Reading a nanobody's interface with a DUF2249 protein

The target is a DUF2249 domain-containing protein from Oceanospirillales, possibly just one domain of it: MAAIELDLSELEPPQPWEQVVEQLPRLNQGDWLQLWHHRDPIPLWGLLDRLQLQYRCLARETLSPALAATLGNPPSRARYWVLVWNPADPVVAEQCLALLSR

The starting binder is a nanobody: QVQLQESGGGLVQAGDSLRLSCTTSGSPLFLYSMGWFRQAPGEEREFGASIDTDGSTDYADSVKGRFTISRDNAKNTVYLQMNSLKAEDTAVYYCAALIPGYSLSLGEVHYWGQGTQVTVSS

This is the structural model for those sequences.
């Protein structure tokens, strides 16, 4: 049970999509996804909705000080942080909601 | 990465029907908008048909009413049913895949198959 951490902030299509898709099987295995992106990844939301995954997208400047301290230094071009998890896994869901409460 | 393999091409007579298949591997089909392009000898590759993730389709005017694109996500296969074939349909047919939200145009296709030859004799 671990965070999958992706820095997509320097990538161009289709590379961000490929990296997310490559990790999707791990979301059924007790892991969750955290990613940095340089823009709002609007195309991703349709995919995640169809897969019945939950997610939150936070602009970098809206991260609480406690959450920012937990996440460490963002990549220089990152504007957004995204958390993705499988809500059918109650242990992972509890961890992700706790992370978001910081 | 998604990989695309076409099959079903061959030599047919004008007026015949033919069905092409495109099988995906490495990534599930349901993630992608899919399309068929074709390239006749000495010409540029041109759009033929597309099918989005929700099943919405679009066709080039030259094939509308004769060709039907469909997808079977459980089998990871996209089909092109080609009816009333004409000599001008002779081309290499390429399967194409695109992430949703992009236009299925020649310059924006993210993934290509290797192509399958269709030859229509008169």

The site combines the target's helical W17, E18, V21, L24, P25, P43, G46, L47, R50 and L51 with loop residues P13 and P14. Numbering is sequential along each chain and follows no antibody scheme. Structures and effects on binding are all computed, not measured. Each candidate makes changes to the template, the best binder so far, and is compared with it.

What happens with L31K and Y32N in the binder's CDR1 loop?

Prediction: binding is weaker. In the template, L31 lies against the target's V21 and L47, and Y32 against its W17. The candidate cannot be placed reliably. A charge and a small amide probably suit these hydrophobic neighbours poorly.

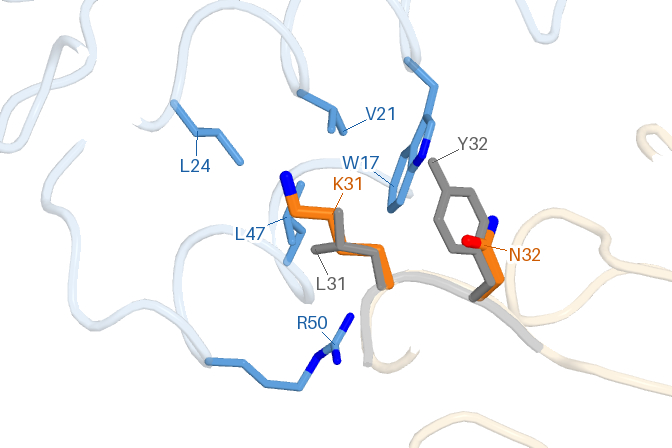
L31K and Y32N overlaid on the template's pose near target W17, V21, L24, L47 and R50, with old side chains gray, new ones orange and target residues blue. Here and below, any dashes link polar atoms that lie close in one sampled model; the text goes by what most predictions agree on, which may be fewer bonds.

How does S27M in CDR1 fare alongside Y111F in CDR3?

Prediction: the candidate is inferior by the score, and its position is uncertain. Template S27 only grazes target V21, while Y111 rests on target P14 and E18 and hydrogen-bonds to E18. Phenylalanine lacks the hydroxyl, a plausible cause, though the bulkier methionine may contribute.

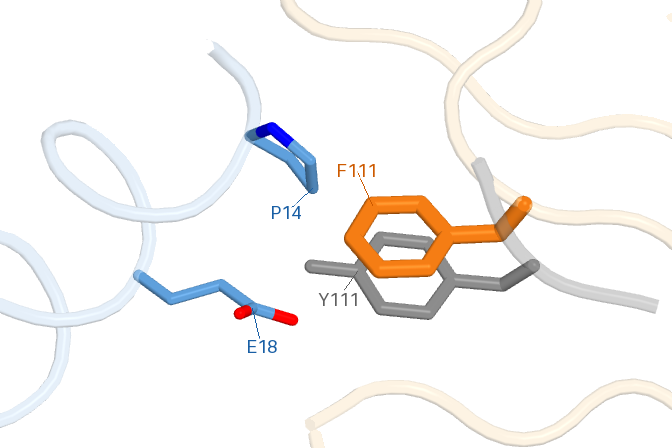
Y111F beside target P14 and E18.

What if Y32R in CDR1 is paired with I99R in CDR3?

Prediction: computed binding goes down, and no dependable complex emerges. Both original residues lean on target W17. Arginine can stack on tryptophan, but crowding positive charges around this ring may cost more than it returns.

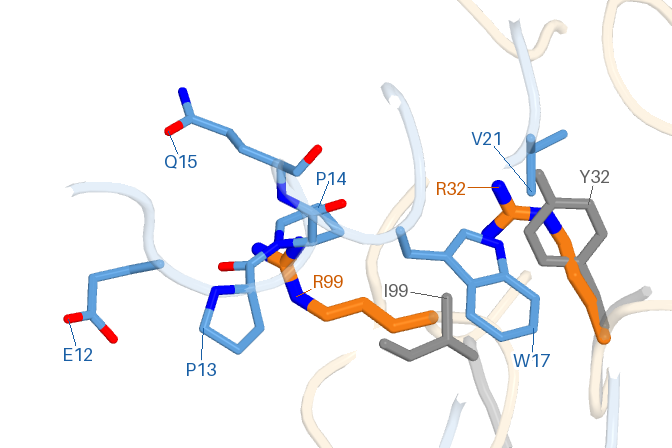
I99R and Y32R overlaid on the template's pose near target E12, P13, P14, Q15, W17 and V21.

What comes of P28Y in CDR1 with T53S in CDR2?

Prediction: binding is stronger, and this candidate becomes the template. P28 has no lasting contact, whereas Y28 spreads across the target's V21, L24, L47 and L51. Covering that hydrophobic patch probably explains the gain, although the changes are not separated. S53 only brushes target R50, which T53 rested against. Elsewhere, binder H110 gains target P13, L31 leaves V21, and F30 loses both L51 and its backbone hydrogen bond to R50.

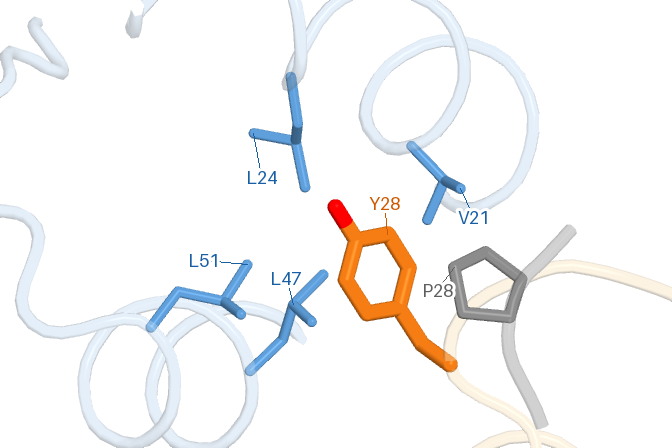
P28Y with target V21, L24, L47 and L51.

Where do L31P and S53D take the design?

Prediction: binding is much weaker. D53 forms a salt bridge with target R50, and P31 meets target W17 and L47 where L31 met L47 and R50. Binder F30 gains L47 and L51, but Y28 slips off V21, L24 and L47. Proline may reshape CDR1, and the salt bridge evidently does not compensate.

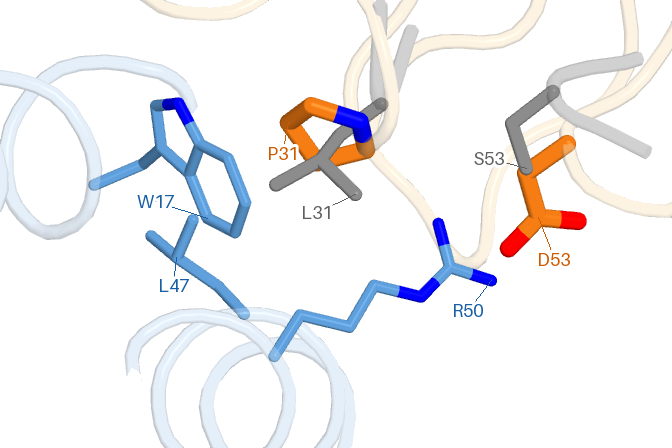
L31P and S53D near target W17, L47 and R50.

How do F30L and Y32K work together in CDR1?

Prediction: the candidate is far inferior by the score, with no trustworthy placement. Template F30 hardly reaches target R50, while Y32 both lies against target W17 and hydrogen-bonds to it. Replacing that ring with a flexible, charged chain is the likelier problem.

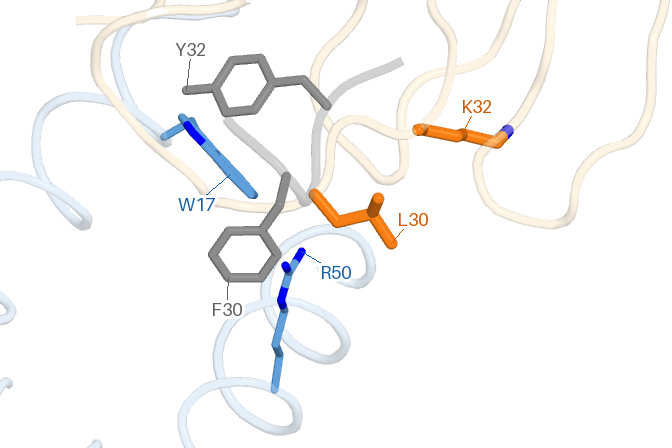
F30L and Y32K near target W17 and R50.

What follows from Y28P together with S56N in CDR2?

Prediction: computed binding goes down sharply, and the binding position is unresolved. S56 has no regular target contact, so suspicion falls on removing Y28 from the target's hydrophobic patch. The starting design also has proline here, however, so the other differences from it may matter too.

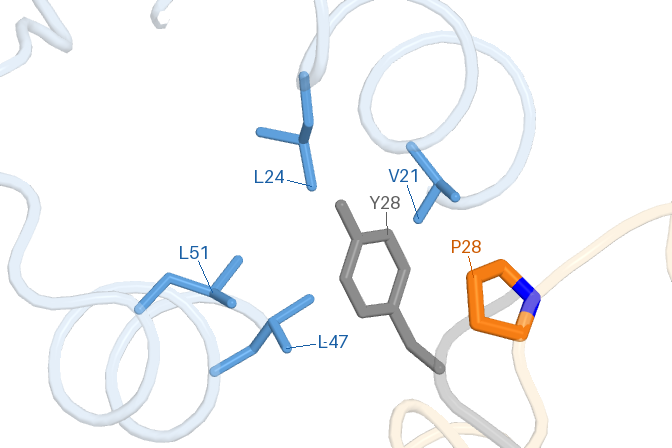
Y28P with target V21, L24, L47 and L51.

What is the effect of Y32I and S53L?

Prediction: binding is far weaker, and the complex cannot be modelled with certainty. Isoleucine is hydrophobic but cannot reproduce Y32's flat face or side-chain hydrogen bond at target W17. Leucine may also be awkward beside charged target R50, which S53 just skims.

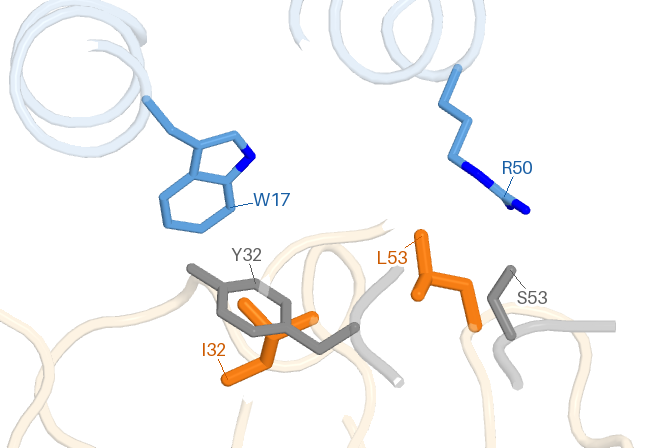
Y32I and S53L near target W17 and R50.

How does the binder respond to Y28G and Y32D?

Prediction: computed binding goes down steeply, leaving no reliable arrangement. Glycine has no side chain to cover target V21, L24, L47 and L51, and aspartate is short and charged where tyrosine lay against target W17. Either loss could be enough.

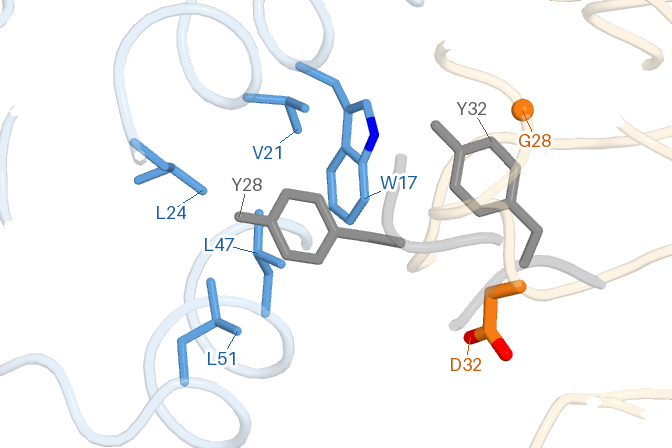
Y28G and Y32D overlaid on the template's pose near target W17, V21, L24, L47 and L51.

What about F30Y combined with Y111L?

Prediction: this pair is greatly inferior by the score, and its placement is doubtful. F30Y adds a hydroxyl at a marginal contact with target R50. Y111L removes the ring on target P14 and the side-chain hydrogen bond to target E18, which seems the larger sacrifice.

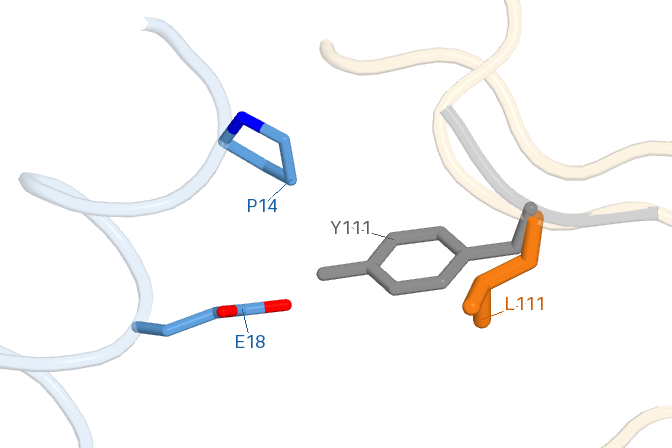
Y111L overlaid on the template's pose near target P14 and E18.

What does S53D do when joined by Y102I in CDR3?

Prediction: binding is much weaker. Without a settled structure, a salt bridge to target R50 cannot be confirmed here. Template Y102 rests on target P13, and aromatic rings often fit well against proline, so isoleucine may be a poor substitute. Both candidates carrying D53 fare badly, though, so the blame stays open.

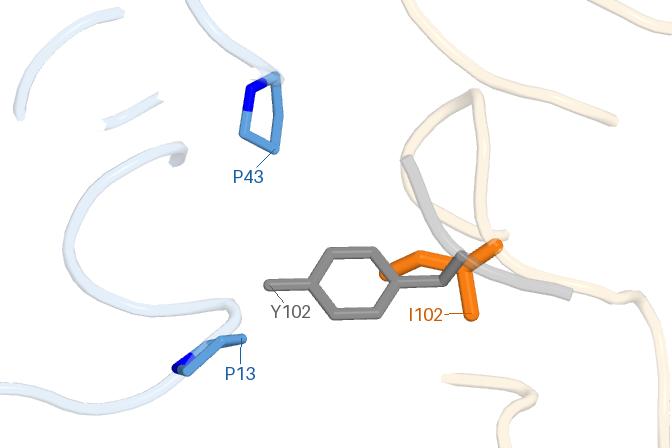
Y102I near target P13 and P43.

How do L98I and Y102F fare in CDR3?

Prediction: the candidate is superior by the score and takes over as template. F102 stays on target P13, suggesting that this contact needs no hydroxyl. Neither leucine nor isoleucine at 98 touches the target consistently, and binder H110 loses P13. The contacts do not explain the gain.

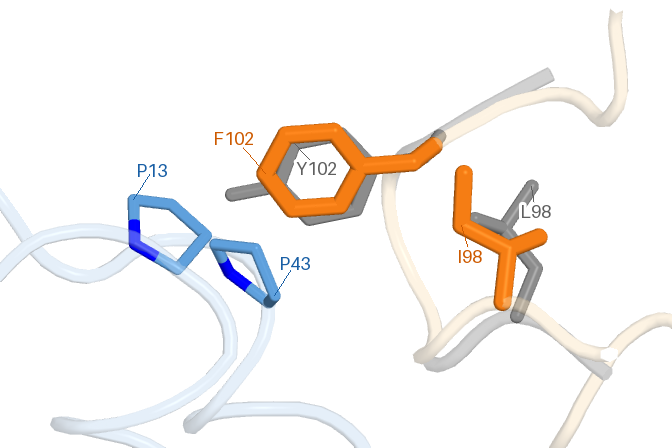
Y102F and L98I, with target P13 and P43.

What happens when Y28L accompanies F102Y?

Prediction: binding is far weaker, and the binder finds no definite position. F102Y restores a residue that sat on target P13 in earlier templates, making Y28L the stronger suspect. Leucine is hydrophobic but probably too small to span the target's V21, L24, L47 and L51 as tyrosine does.

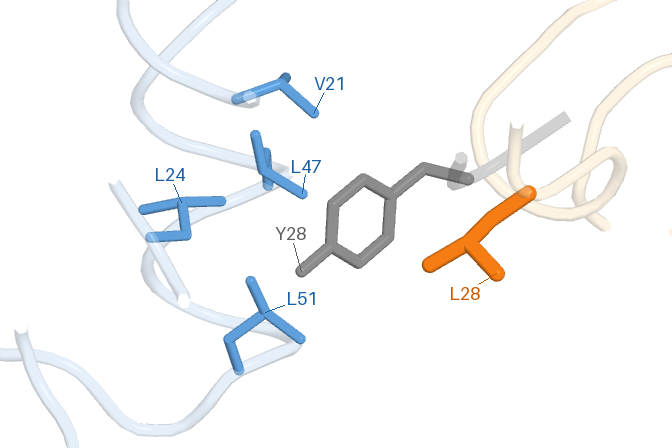
Y28L with target V21, L24, L47 and L51.

What results from L31I in CDR1 and L106S in CDR3?

Prediction: computed binding goes up, and both changes enter the template. L31 touched target L47 and R50; I31 keeps L47 and trades R50 for W17, while binder F30 gains L47. Position 106 has no persistent target contact before or after. Isoleucine may fit this hydrophobic pocket better, but the P31 candidate made similar contacts and fared badly, so preserving Y28's hold probably matters too.

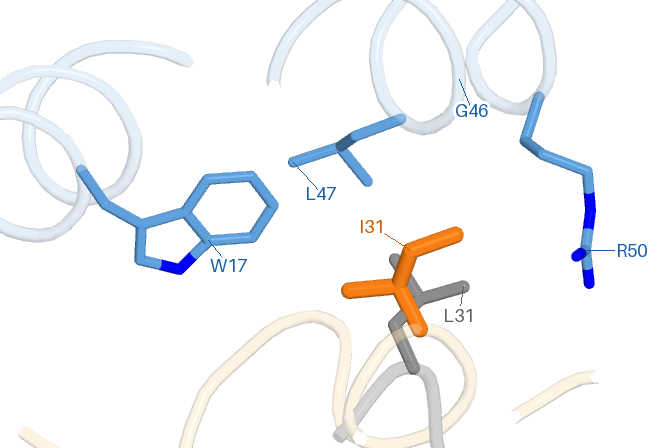
L31I among target W17, G46, L47 and R50.

How do S27T in CDR1 and G101V in CDR3 play out?

Prediction: the candidate is far inferior by the score. Before and after, position 27 only grazes target V21 and position 101 only grazes target P43. Yet binder F102 loses target P13, and Y111 loses P14. Valine may deny CDR3 a backbone shape that glycine allows.

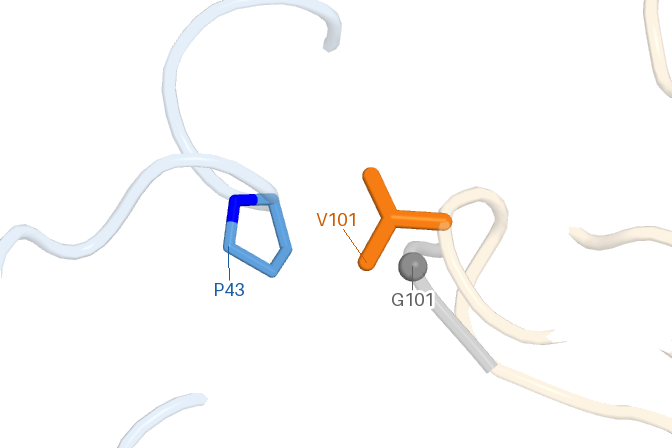
G101V beside target P43.

What is the outcome of F30A with Y32L?

Prediction: binding is much weaker. F30 lay against target L47 and R50, whereas A30 scarcely reaches R50. L32 loses the hydrogen bond to target W17 and keeps only a glancing touch. Binder H110 regains target P13, apparently too little to offset the smaller side chains.

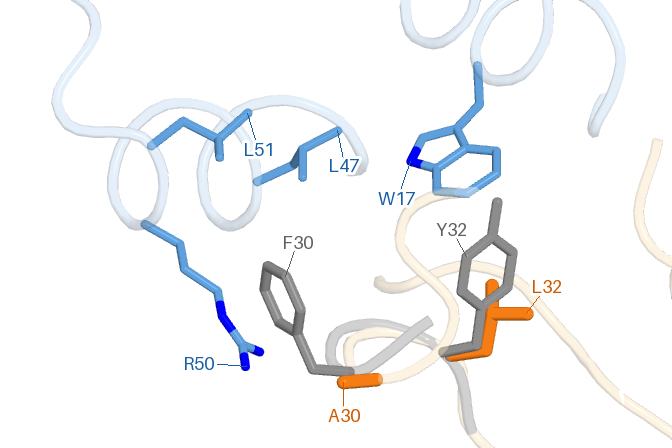
F30A and Y32L near target W17, L47, R50 and L51.

What if F30E and Y111K are made together?

Prediction: computed binding goes down by a wide margin, with no credible placement. Glutamate could in principle pair with target R50, and lysine with target E18. But they replace rings resting on the target's L47 and R50 and on its P14 and E18, and nearby opposite charges seem not to make up for that fit.

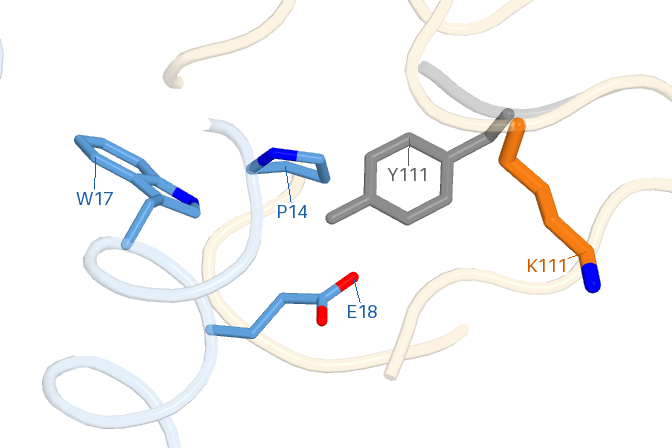
Y111K overlaid on the template's pose near target P14, W17 and E18.

The best design carries P28Y, L31I, T53S, L98I, Y102F and L106S. It has a confidently modelled interface and is predicted to bind far more strongly than the start: QVQLQESGGGLVQAGDSLRLSCTTSGSYLFIYSMGWFRQAPGEEREFGASIDSDGSTDYADSVKGRFTISRDNAKNTVYLQMNSLKAEDTAVYYCAAIIPGFSLSSGEVHYWGQGTQVTVSS

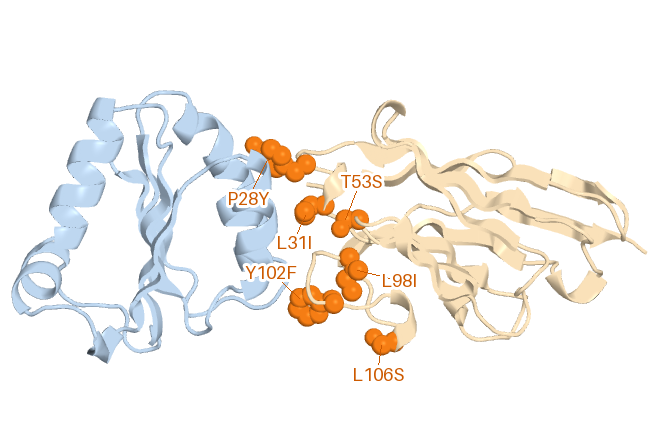
The whole final complex, with the target pale blue, the binder pale orange and side chains that differ from the start as orange spheres.

The predictions favor a binder that covers this site with aromatic and other hydrophobic side chains. In CDR1, that means tyrosine at 28 across target V21, L24, L47 and L51, phenylalanine at 30 against L47 and R50, isoleucine at 31 between W17 and L47, and tyrosine at 32 resting on and hydrogen-bonding to W17.

In CDR3, they favor keeping I99 on target P14 and W17, P100 on W17, and H110 on P14. Position 102 suits an aromatic ring against P13, with phenylalanine in the best design. Position 111 suits tyrosine, which covers P14 and hydrogen-bonds to E18.

Changes come in pairs, so each single preference is an inference. With that caution, the predictions argue against shrinking the aromatic residues, putting charges at hydrophobic contacts, placing proline at 31 or valine at 101, and giving up close hydrophobic fit for a possible salt bridge to the target's R50 or E18.